Client: My target is a DUF1330 domain-containing protein from Actinomycetota. The site mixes greasy side chains with glutamates, glutamines and exposed backbone. How can a nanobody cover the greasy parts without stranding polar groups?

Target sequence: MATLVVLSTPRVGEEEALQTYVQQVMPLLVGAGGTVVKRVGITDVVAGSPGPGFVFVMDFEKVTTIQDVFRSPAYAALIPVRDRGFERMEILITEDLPSTGG

Starting nanobody: QVQLAETGGGLVQPGGARTLSCAASESLPNIIFVGWYRQAPGKPRELVAEINRGDTKKYGDSLKGRFTISRDNAANTVNLQMNNLAPEDTALYYCNAKSFEGFVFQDYWGQGTQVTVSS

Co-folded model of the target and the binder:
Amino acid sequence: MATLVVLSTPRVGEEEALQTYVQQVMPLLVGAGGTVVKRVGITDVVAGSPGPGFVFVMDFEKVTTIQDVFRSPAYAALIPVRDRGFERMEILITEDLPSTGG
Amino acid sequence: QVQLAETGGGLVQPGGARTLSCAASESLPNIIFVGWYRQAPGKPRELVAEINRGDTKKYGDSLKGRFTISRDNAANTVNLQMNNLAPEDTALYYCNAKSFEGFVFQDYWGQGTQVTVSS
């Protein structure tokens, strides 16, 4: 089980680019077998830098599935519109940690 | 149904200042941008200022420096401070909120508050 975590800050005034990116990246992610877990807006930053705005969480079968989406030519074509629509974006590919119960 | 309420309009002398305030009737969970637009008689509606959920701002090209948008989280308002007002700033000022739902932006508009700058 692998999890995609995205922290994003929309760029003011770039609504069309933001919308285009989300509308086009979501079919790539869902088509690869991703399932949306959570979408949240950041209200407060308790510690650290100012928050990125939003957190998006999506589950996948395995890490390589996520890697293949982001390495694909289809995703590469979205990078210009991504960078126009978002002031900041952090895309994290993660996997489950082993259980420590014992 | 969300309603946006603008306050702070009125008559002001040239060189004067005004603060407009925008409040939502209820919380919108997916608001991405809040902003102010204006429409002068015979002109198209134009952007005055817009702010994201953080502190990043954008101003209309000819308005930078005289107008400041800010968020008041305690009052749950978005404010537009207008300084050194001139007759060309006379317009109906609208609050706008943009939510992102179903991968599409939805616009919410206030009814507008009139600012009139006259000598």
């Amino acid at each position: 089980m692998a999890t995609l975590v995205v922290l994003s800050t929309p760029r003011v005034g770039e609504e069309e680019a933001l919308q285009t990116y989300v509308q086009q990246v979501m079919p790539l992610l869902v088509g690869a077998g991703g399932t949306v877990v959570k979408r949240v807006g950041i209200t407060d930053v308790v510690a650290g830098s100012p928050g990125p705005g939003f957190v998006f969480v999506m589950d996948f079968e395995k890490v390589t599935t996520i890697q293949d989406v982001f390495r694909s030519p289809a995703y590469a074509a979205l990078i210009p519109v991504r960078d126009r629509g978002f002031e900041r974006m952090e895309i994290l590919i993660t996997e489950d940690l082993p259980s420590t119960g014992g | 149904q969300v309603q946006l309420a603008e306050t702070g309009g009125g008559l002001v002398q040239p060189g004067g200042a005004r603060t407009l305030s925008c409040a939502a009737s209820e919380s919108l969970p997916n608001i991405i941008f809040v902003g102010w637009y204006r429409q002068a008689p015979g002109k198209p509606r134009e952007l005055v200022a817009e702010i994201n959920r953080g502190d990043t701002k954008k101003y209309g090209d000819s308005l930078k420096g005289r107008f400041t948008i800010s968020r008041d989280n305690a009052a749950n308002t978005v404010n537009l401070q207008m300084n050194n007002l001139a007759p060309e700033d006379t317009a109906l000022y609208y609050c706008n909120a943009k939510s992102f739902e179903g991968f599409v932006f939805q616009d919410y508009w206030g009814q507008g508050t009139q600012v009139t700058v006259s000598s």

Consultant: Each trial tests that balance against the reference, the best design so far. All structures and outcomes here are computed, not measured. Numbering is sequential along each chain, not antibody-style.

Client: The first trial puts threonine in place of Val104 and arginine in place of Phe105. Both CDR3 residues touch the target's Gln19; Phe105 also reaches Glu15 and Leu18.

Consultant: Predicted binding is greatly reduced, with no reliable pose. Added polarity may be costly against this helix, but either mutation could be responsible.

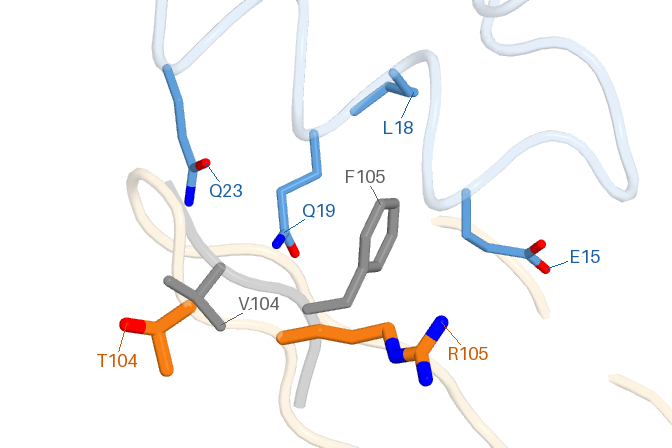
Arginine at 105 and threonine at 104, overlaid on the earlier pose near target Glu15, Leu18 and Gln19, with old side chains gray, new ones orange and target residues blue. Only one of the repeated predictions is pictured each time, with dashes for its possible hydrogen bonds; only those that persist from model to model count as bonds in the text.

Client: What about glutamine in place of Asn30, which has no steady contact, and tyrosine in place of Phe105?

Consultant: Predicted binding is essentially unchanged. Gln30 grazes the target's Phe54. Tyr105 keeps Glu15 and Gln19 but loses Leu18, and the backbone hydrogen bonds to Gln19 and Gln23 go, apparently at little cost.

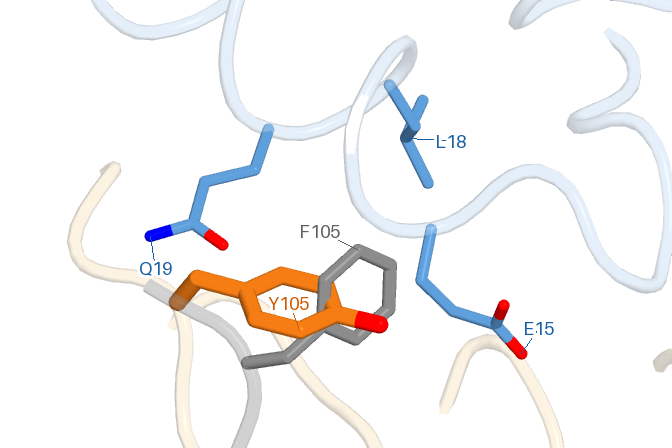
Tyrosine at 105 beside target Glu15, Leu18 and Gln19.

Client: Next, tyrosine in place of Phe33 and serine in place of Lys58. In CDR1, Phe33 rests against the target's Pro10, Arg11, Val12 and Glu15; Lys58, in CDR2, touches Val12.

Consultant: The pair comes out far behind in the prediction, without a dependable pose. A buried hydroxyl or lost cover over Val12 could explain it.

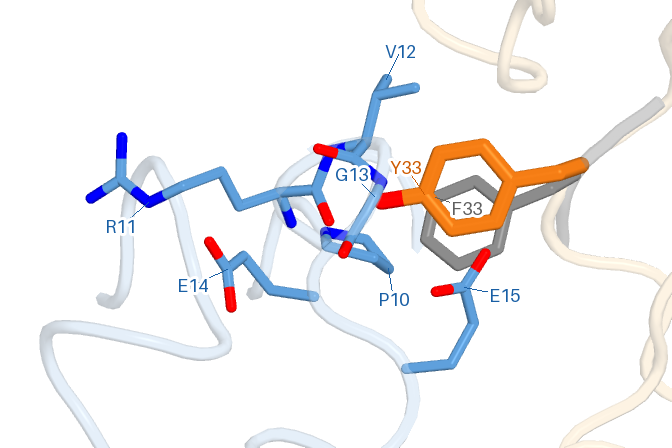
Tyrosine at 33, overlaid on the earlier pose, near target Pro10 through Glu15.

Client: And leucine in place of Phe33, alone?

Consultant: That is predicted to diminish binding sharply, and no convincing complex forms. Leucine is hydrophobic too, so the ring's size and flatness probably matter.

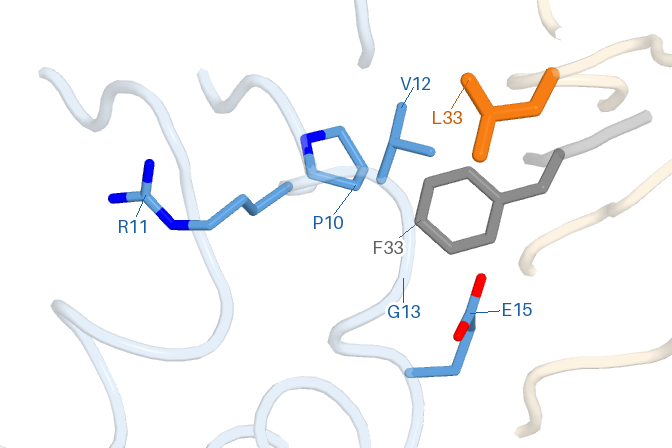
Leucine at 33 beside target Pro10, Arg11, Val12 and Glu15.

Client: Take leucine in place of Lys57, which grazes the target's Val12, with aspartate in place of Val104, against Gln19.

Consultant: Predicted binding is reduced. Leu57 makes no steady contact, and Asp104 only brushes Gln19 and Gln23. The binder's Gly102 gains a backbone hydrogen bond to Arg39, but Phe100 leaves Gln19 and Phe103 loses its bond to Gln23. Aspartate may unsettle CDR3, though it isn't tested alone.

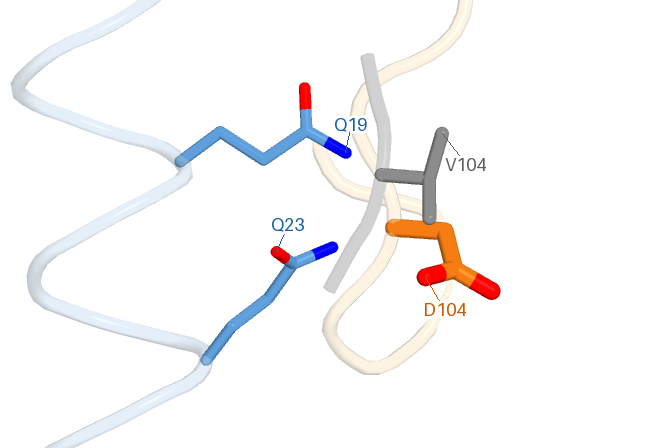
Aspartate at 104 near target Gln19 and Gln23.

Client: How about leucine in place of Phe100, which lies on the target's Leu18, Gln19 and Val22, plus tyrosine in place of Phe105?

Consultant: Predicted binding drops steeply, leaving the pose uncertain. Tyr105 is tolerated in the second trial, so I suspect leucine covers this greasy patch too poorly.

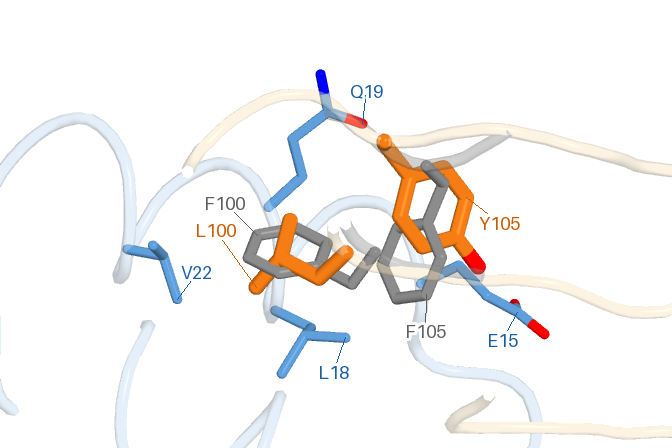
Leucine at 100 and tyrosine at 105 near target Glu15, Leu18, Gln19 and Val22.

Client: Now aspartate in place of Lys98, which touches the target's Glu15, and threonine in place of Val104.

Consultant: They come out far behind in the prediction, with no trustworthy pose. Aspartate could repel Glu15, but Thr104 also appears in the first trial and may share the blame.

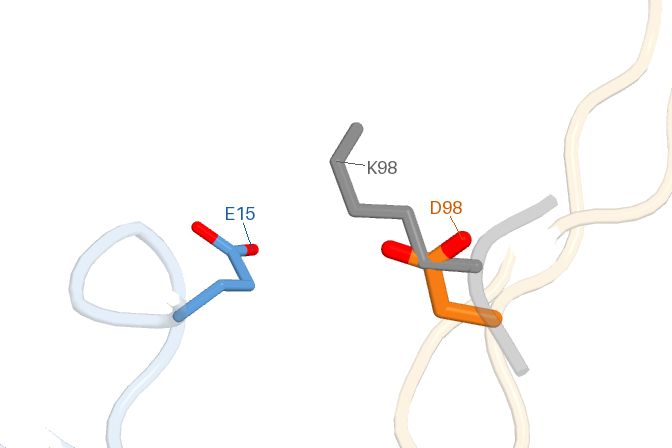
Aspartate at 98 near target Glu15.

Client: Suppose tyrosine in place of Lys58, on the target's Val12, accompanies tyrosine in place of Phe105.

Consultant: Predicted binding is much reduced, and the pose is unresolved. Tyr58 is the likelier cause; lysine's flexibility or charge may suit this spot.

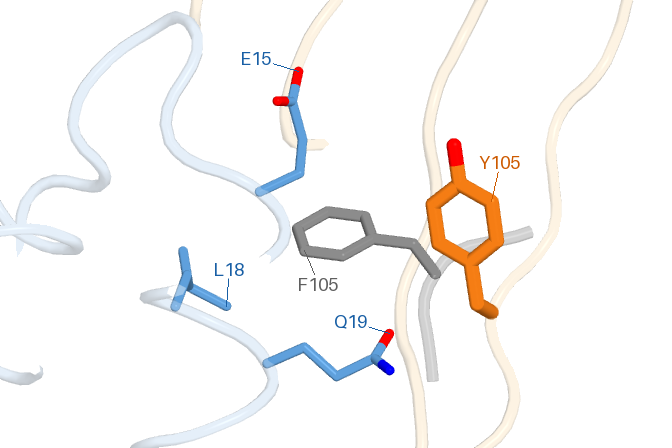
Tyrosine at 105, overlaid on the earlier pose, near target Glu15, Leu18 and Gln19.

Client: Then tyrosine in place of Phe33, with phenylalanine in place of Arg53? That CDR2 arginine touches the target's Gly41 and Phe54 and hydrogen-bonds to Ile42's backbone.

Consultant: The combination is predicted to diminish binding severely; no pose is credible. Both Tyr33 variants fare this way, suggesting there is no room for the hydroxyl, though neither isolates it.

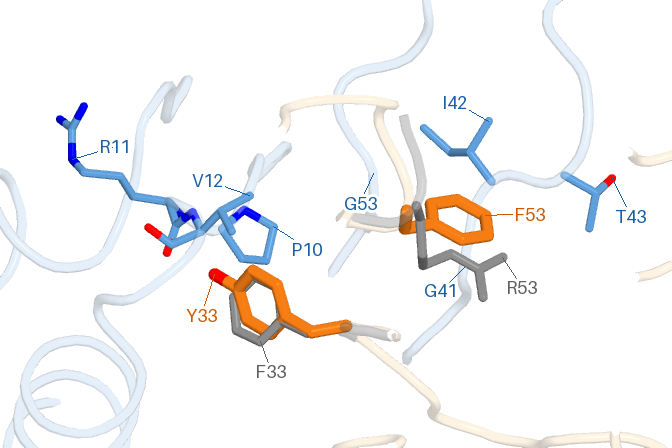
Tyrosine at 33 and phenylalanine at 53, overlaid on the earlier pose, near target Pro10, Val12, Gly41 and Ile42.

Client: What of tyrosine in place of Glu50? This CDR2 glutamate touches the target's Val12, hydrogen-bonds to Gly13's backbone and sits near the like-charged Glu15.

Consultant: It comes out far behind in the prediction, lacking a reliable pose. The lost hydrogen bond or added bulk probably outweighs any relief from repulsion.

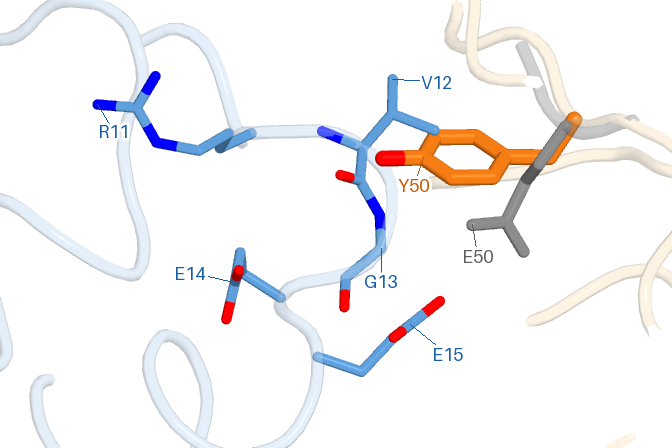
Tyrosine at 50, overlaid on the earlier pose, near target Val12, Gly13 and Glu15.

Client: And leucine in place of Phe105, against the target's Glu15, Leu18 and Gln19?

Consultant: Predicted binding is improved, making this the reference. Leu105 keeps Glu15 and the backbone bond to Gln19, while the binder's Phe33 takes over Leu18. The smaller side chain may let Phe33 settle closer, even though Phe103's bond to Gln23 goes.

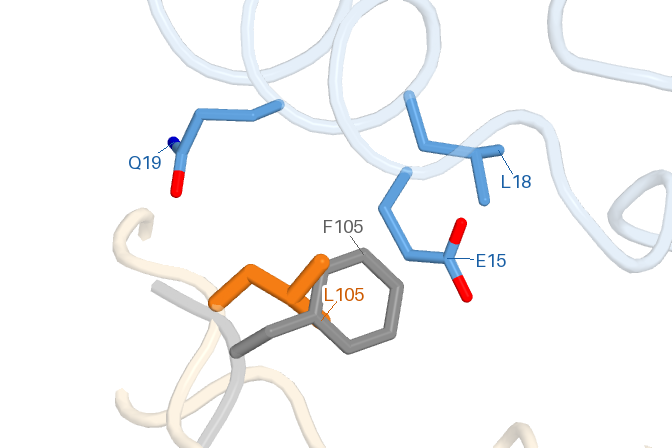
Leucine at 105 beside target Glu15, Leu18 and Gln19.

Client: Next come leucine in place of Pro29, which skims the target's Gly41 and Phe54, and aspartate in place of that Leu105.

Consultant: Predicted binding is heavily reduced, with no settled pose. Aspartate beside Glu15 is a plausible cause, as is CDR1 losing proline's stiffness.

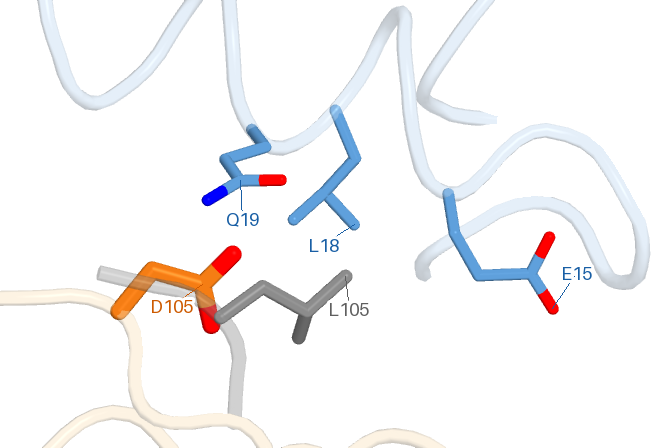
Aspartate at 105 near target Glu15, Leu18 and Gln19.

Client: In CDR2, consider valine in place of Gly54 and serine in place of Thr56. The glycine grazes the target's Pro52; the threonine touches Val12 and hydrogen-bonds to Glu87.

Consultant: Together they are predicted to boost binding, and both join the reference. Val54 meets the target's Thr9, Ser56 leaves Val12 but keeps Glu87, and the binder's Asn52 now bonds to Glu87 too. Added packing and hydrogen bonding may both contribute.

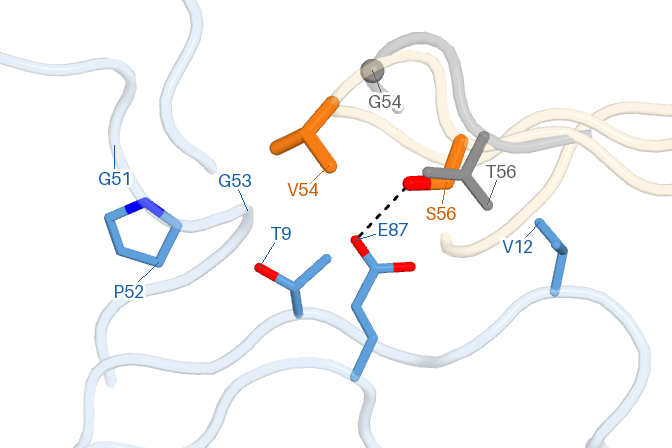
Valine at 54 and serine at 56 near target Thr9, Val12, Pro52 and Glu87.

Client: What about lysine in place of Arg53, now against the target's Gly41, Gly53, Phe54 and Ile42 backbone?

Consultant: Predicted binding is about the same, so arginine stays. Lysine, also long and positive, reproduces those contacts; a backbone bond from the binder's Gly102 to Arg39 brings no evident benefit.

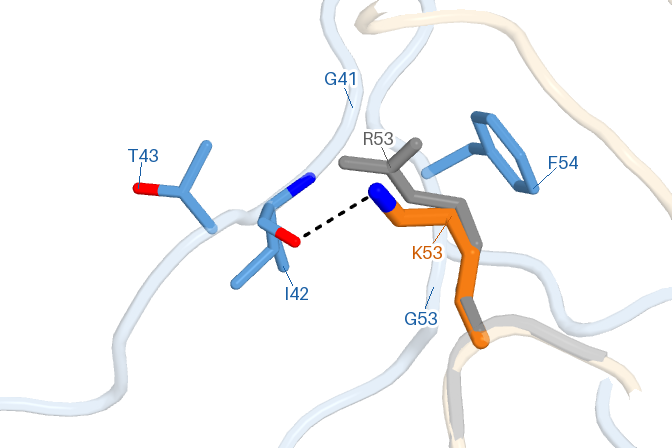
Lysine at 53 near target Gly41, Ile42, Gly53 and Phe54.

Client: And tyrosine in place of Asn52, which touches the target's Val12 and hydrogen-bonds to Glu87 and Pro10's backbone?

Consultant: It comes out far behind in the prediction. Tyr52 leans on Pro10 and bonds to the target's Gly53 backbone, but the original bonds vanish and Val54 leaves Thr9. Despite new CDR3 contacts with Arg39, the ring seems to disrupt a close polar fit.

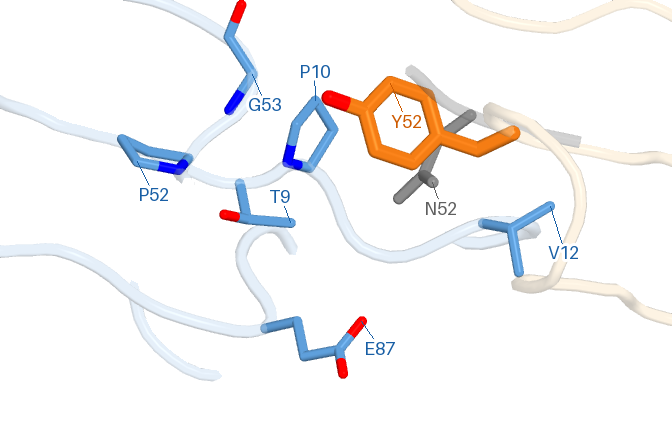
Tyrosine at 52 near target Pro10, Val12, Gly53 and Glu87.

Client: Now alanine in place of Arg53, with its Ile42 bond, and isoleucine in place of Phe103, which covers the target's Val22 and Met26.

Consultant: This pair comes out ahead in the prediction and becomes the reference. Ala53 keeps only the target's Phe54, while Ile103 adds Gln23 to Val22 and Met26. The binder's Pro29 reaches Thr43, and Asn30 bonds to Gly41's backbone. Removing arginine may let CDR1 approach, but credit can't be divided.

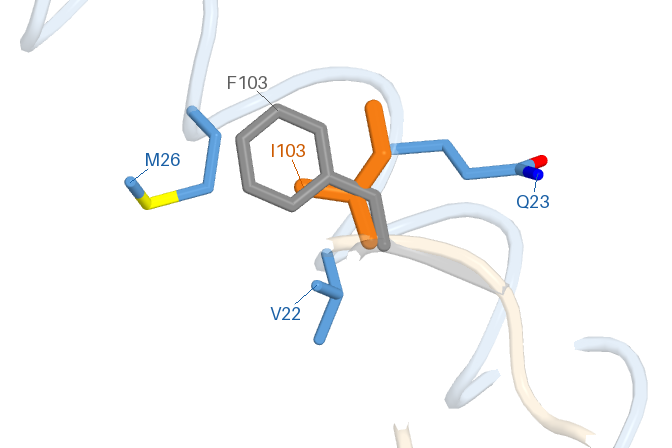
Isoleucine at 103 against target Val22, Gln23 and Met26.

Client: Take tyrosine in place of Glu50, bonded to the target's Gly13, and serine in place of that Ile103.

Consultant: Predicted binding is greatly reduced, and no pose holds up. Tyr50 alone has that effect earlier, so this says little about serine.

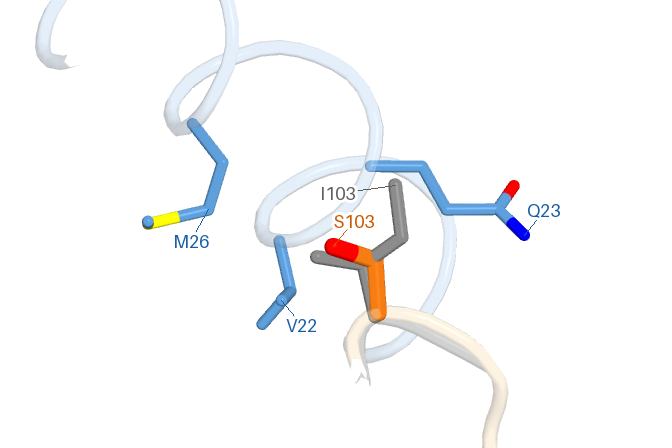
Serine at 103 near target Val22, Gln23 and Met26.

Client: And phenylalanine in place of Ile31, which only brushes the target's Phe54?

Consultant: Predicted binding is effectively unchanged, so isoleucine stays. The ring remains peripheral. The binder's Phe100 gains contacts with Gln19 and Arg39, perhaps offsetting those lost by Asn30 and Ala53.

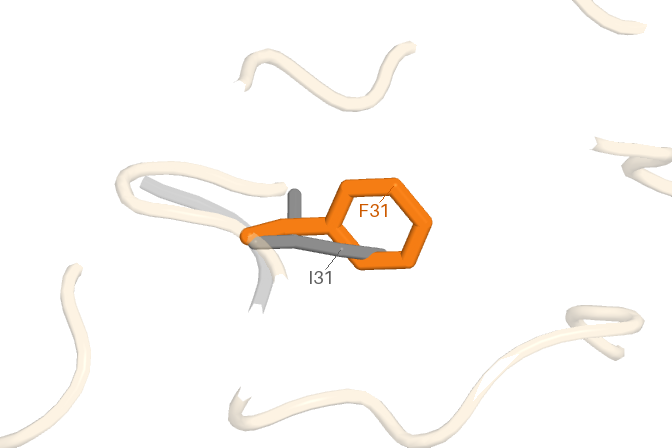
Phenylalanine at 31, with no target residue close enough to draw.

Client: Which design is best overall?

Consultant: The one carrying Ala53, Val54, Ser56, Ile103 and Leu105. It comes out far ahead of the start in the prediction, with a confidently modelled interface.

Final sequence: QVQLAETGGGLVQPGGARTLSCAASESLPNIIFVGWYRQAPGKPRELVAEINAVDSKKYGDSLKGRFTISRDNAANTVNLQMNNLAPEDTALYYCNAKSFEGIVLQDYWGQGTQVTVSS

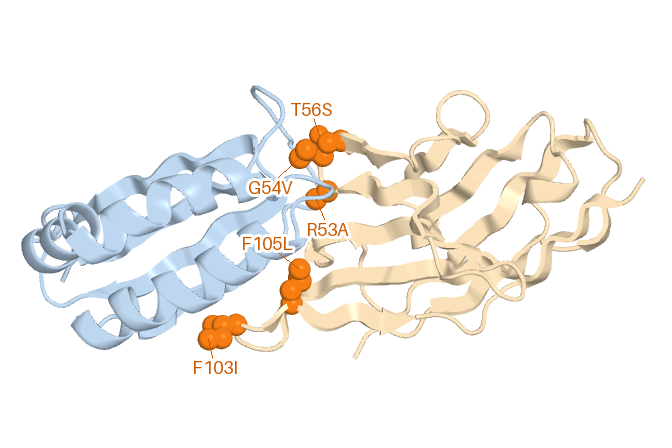
The final complex, with target pale blue, binder pale orange and side chains that differ from the start as orange spheres.

Client: So what does this target want?

Consultant: The predictions favor phenylalanine at binder position 33, over the target's Pro10 to Val12, and probably at 100, over Leu18 and Val22. Along the helix, they favor leucine at 105 and accept isoleucine at 103. Glu50 and Asn52 supply hydrogen bonds to the target's backbone, with Asn52 and Ser56 sharing Glu87. Alanine at 53 and valine at 54 suit the strands, though each is supported only within a pair.

Avoid tyrosine at 50 or 52 and leucine at 33. On weaker, paired evidence, keep Lys58, Lys98 and Val104, and avoid tyrosine at 33, charge at 105 and new acidic groups near the target's Glu15.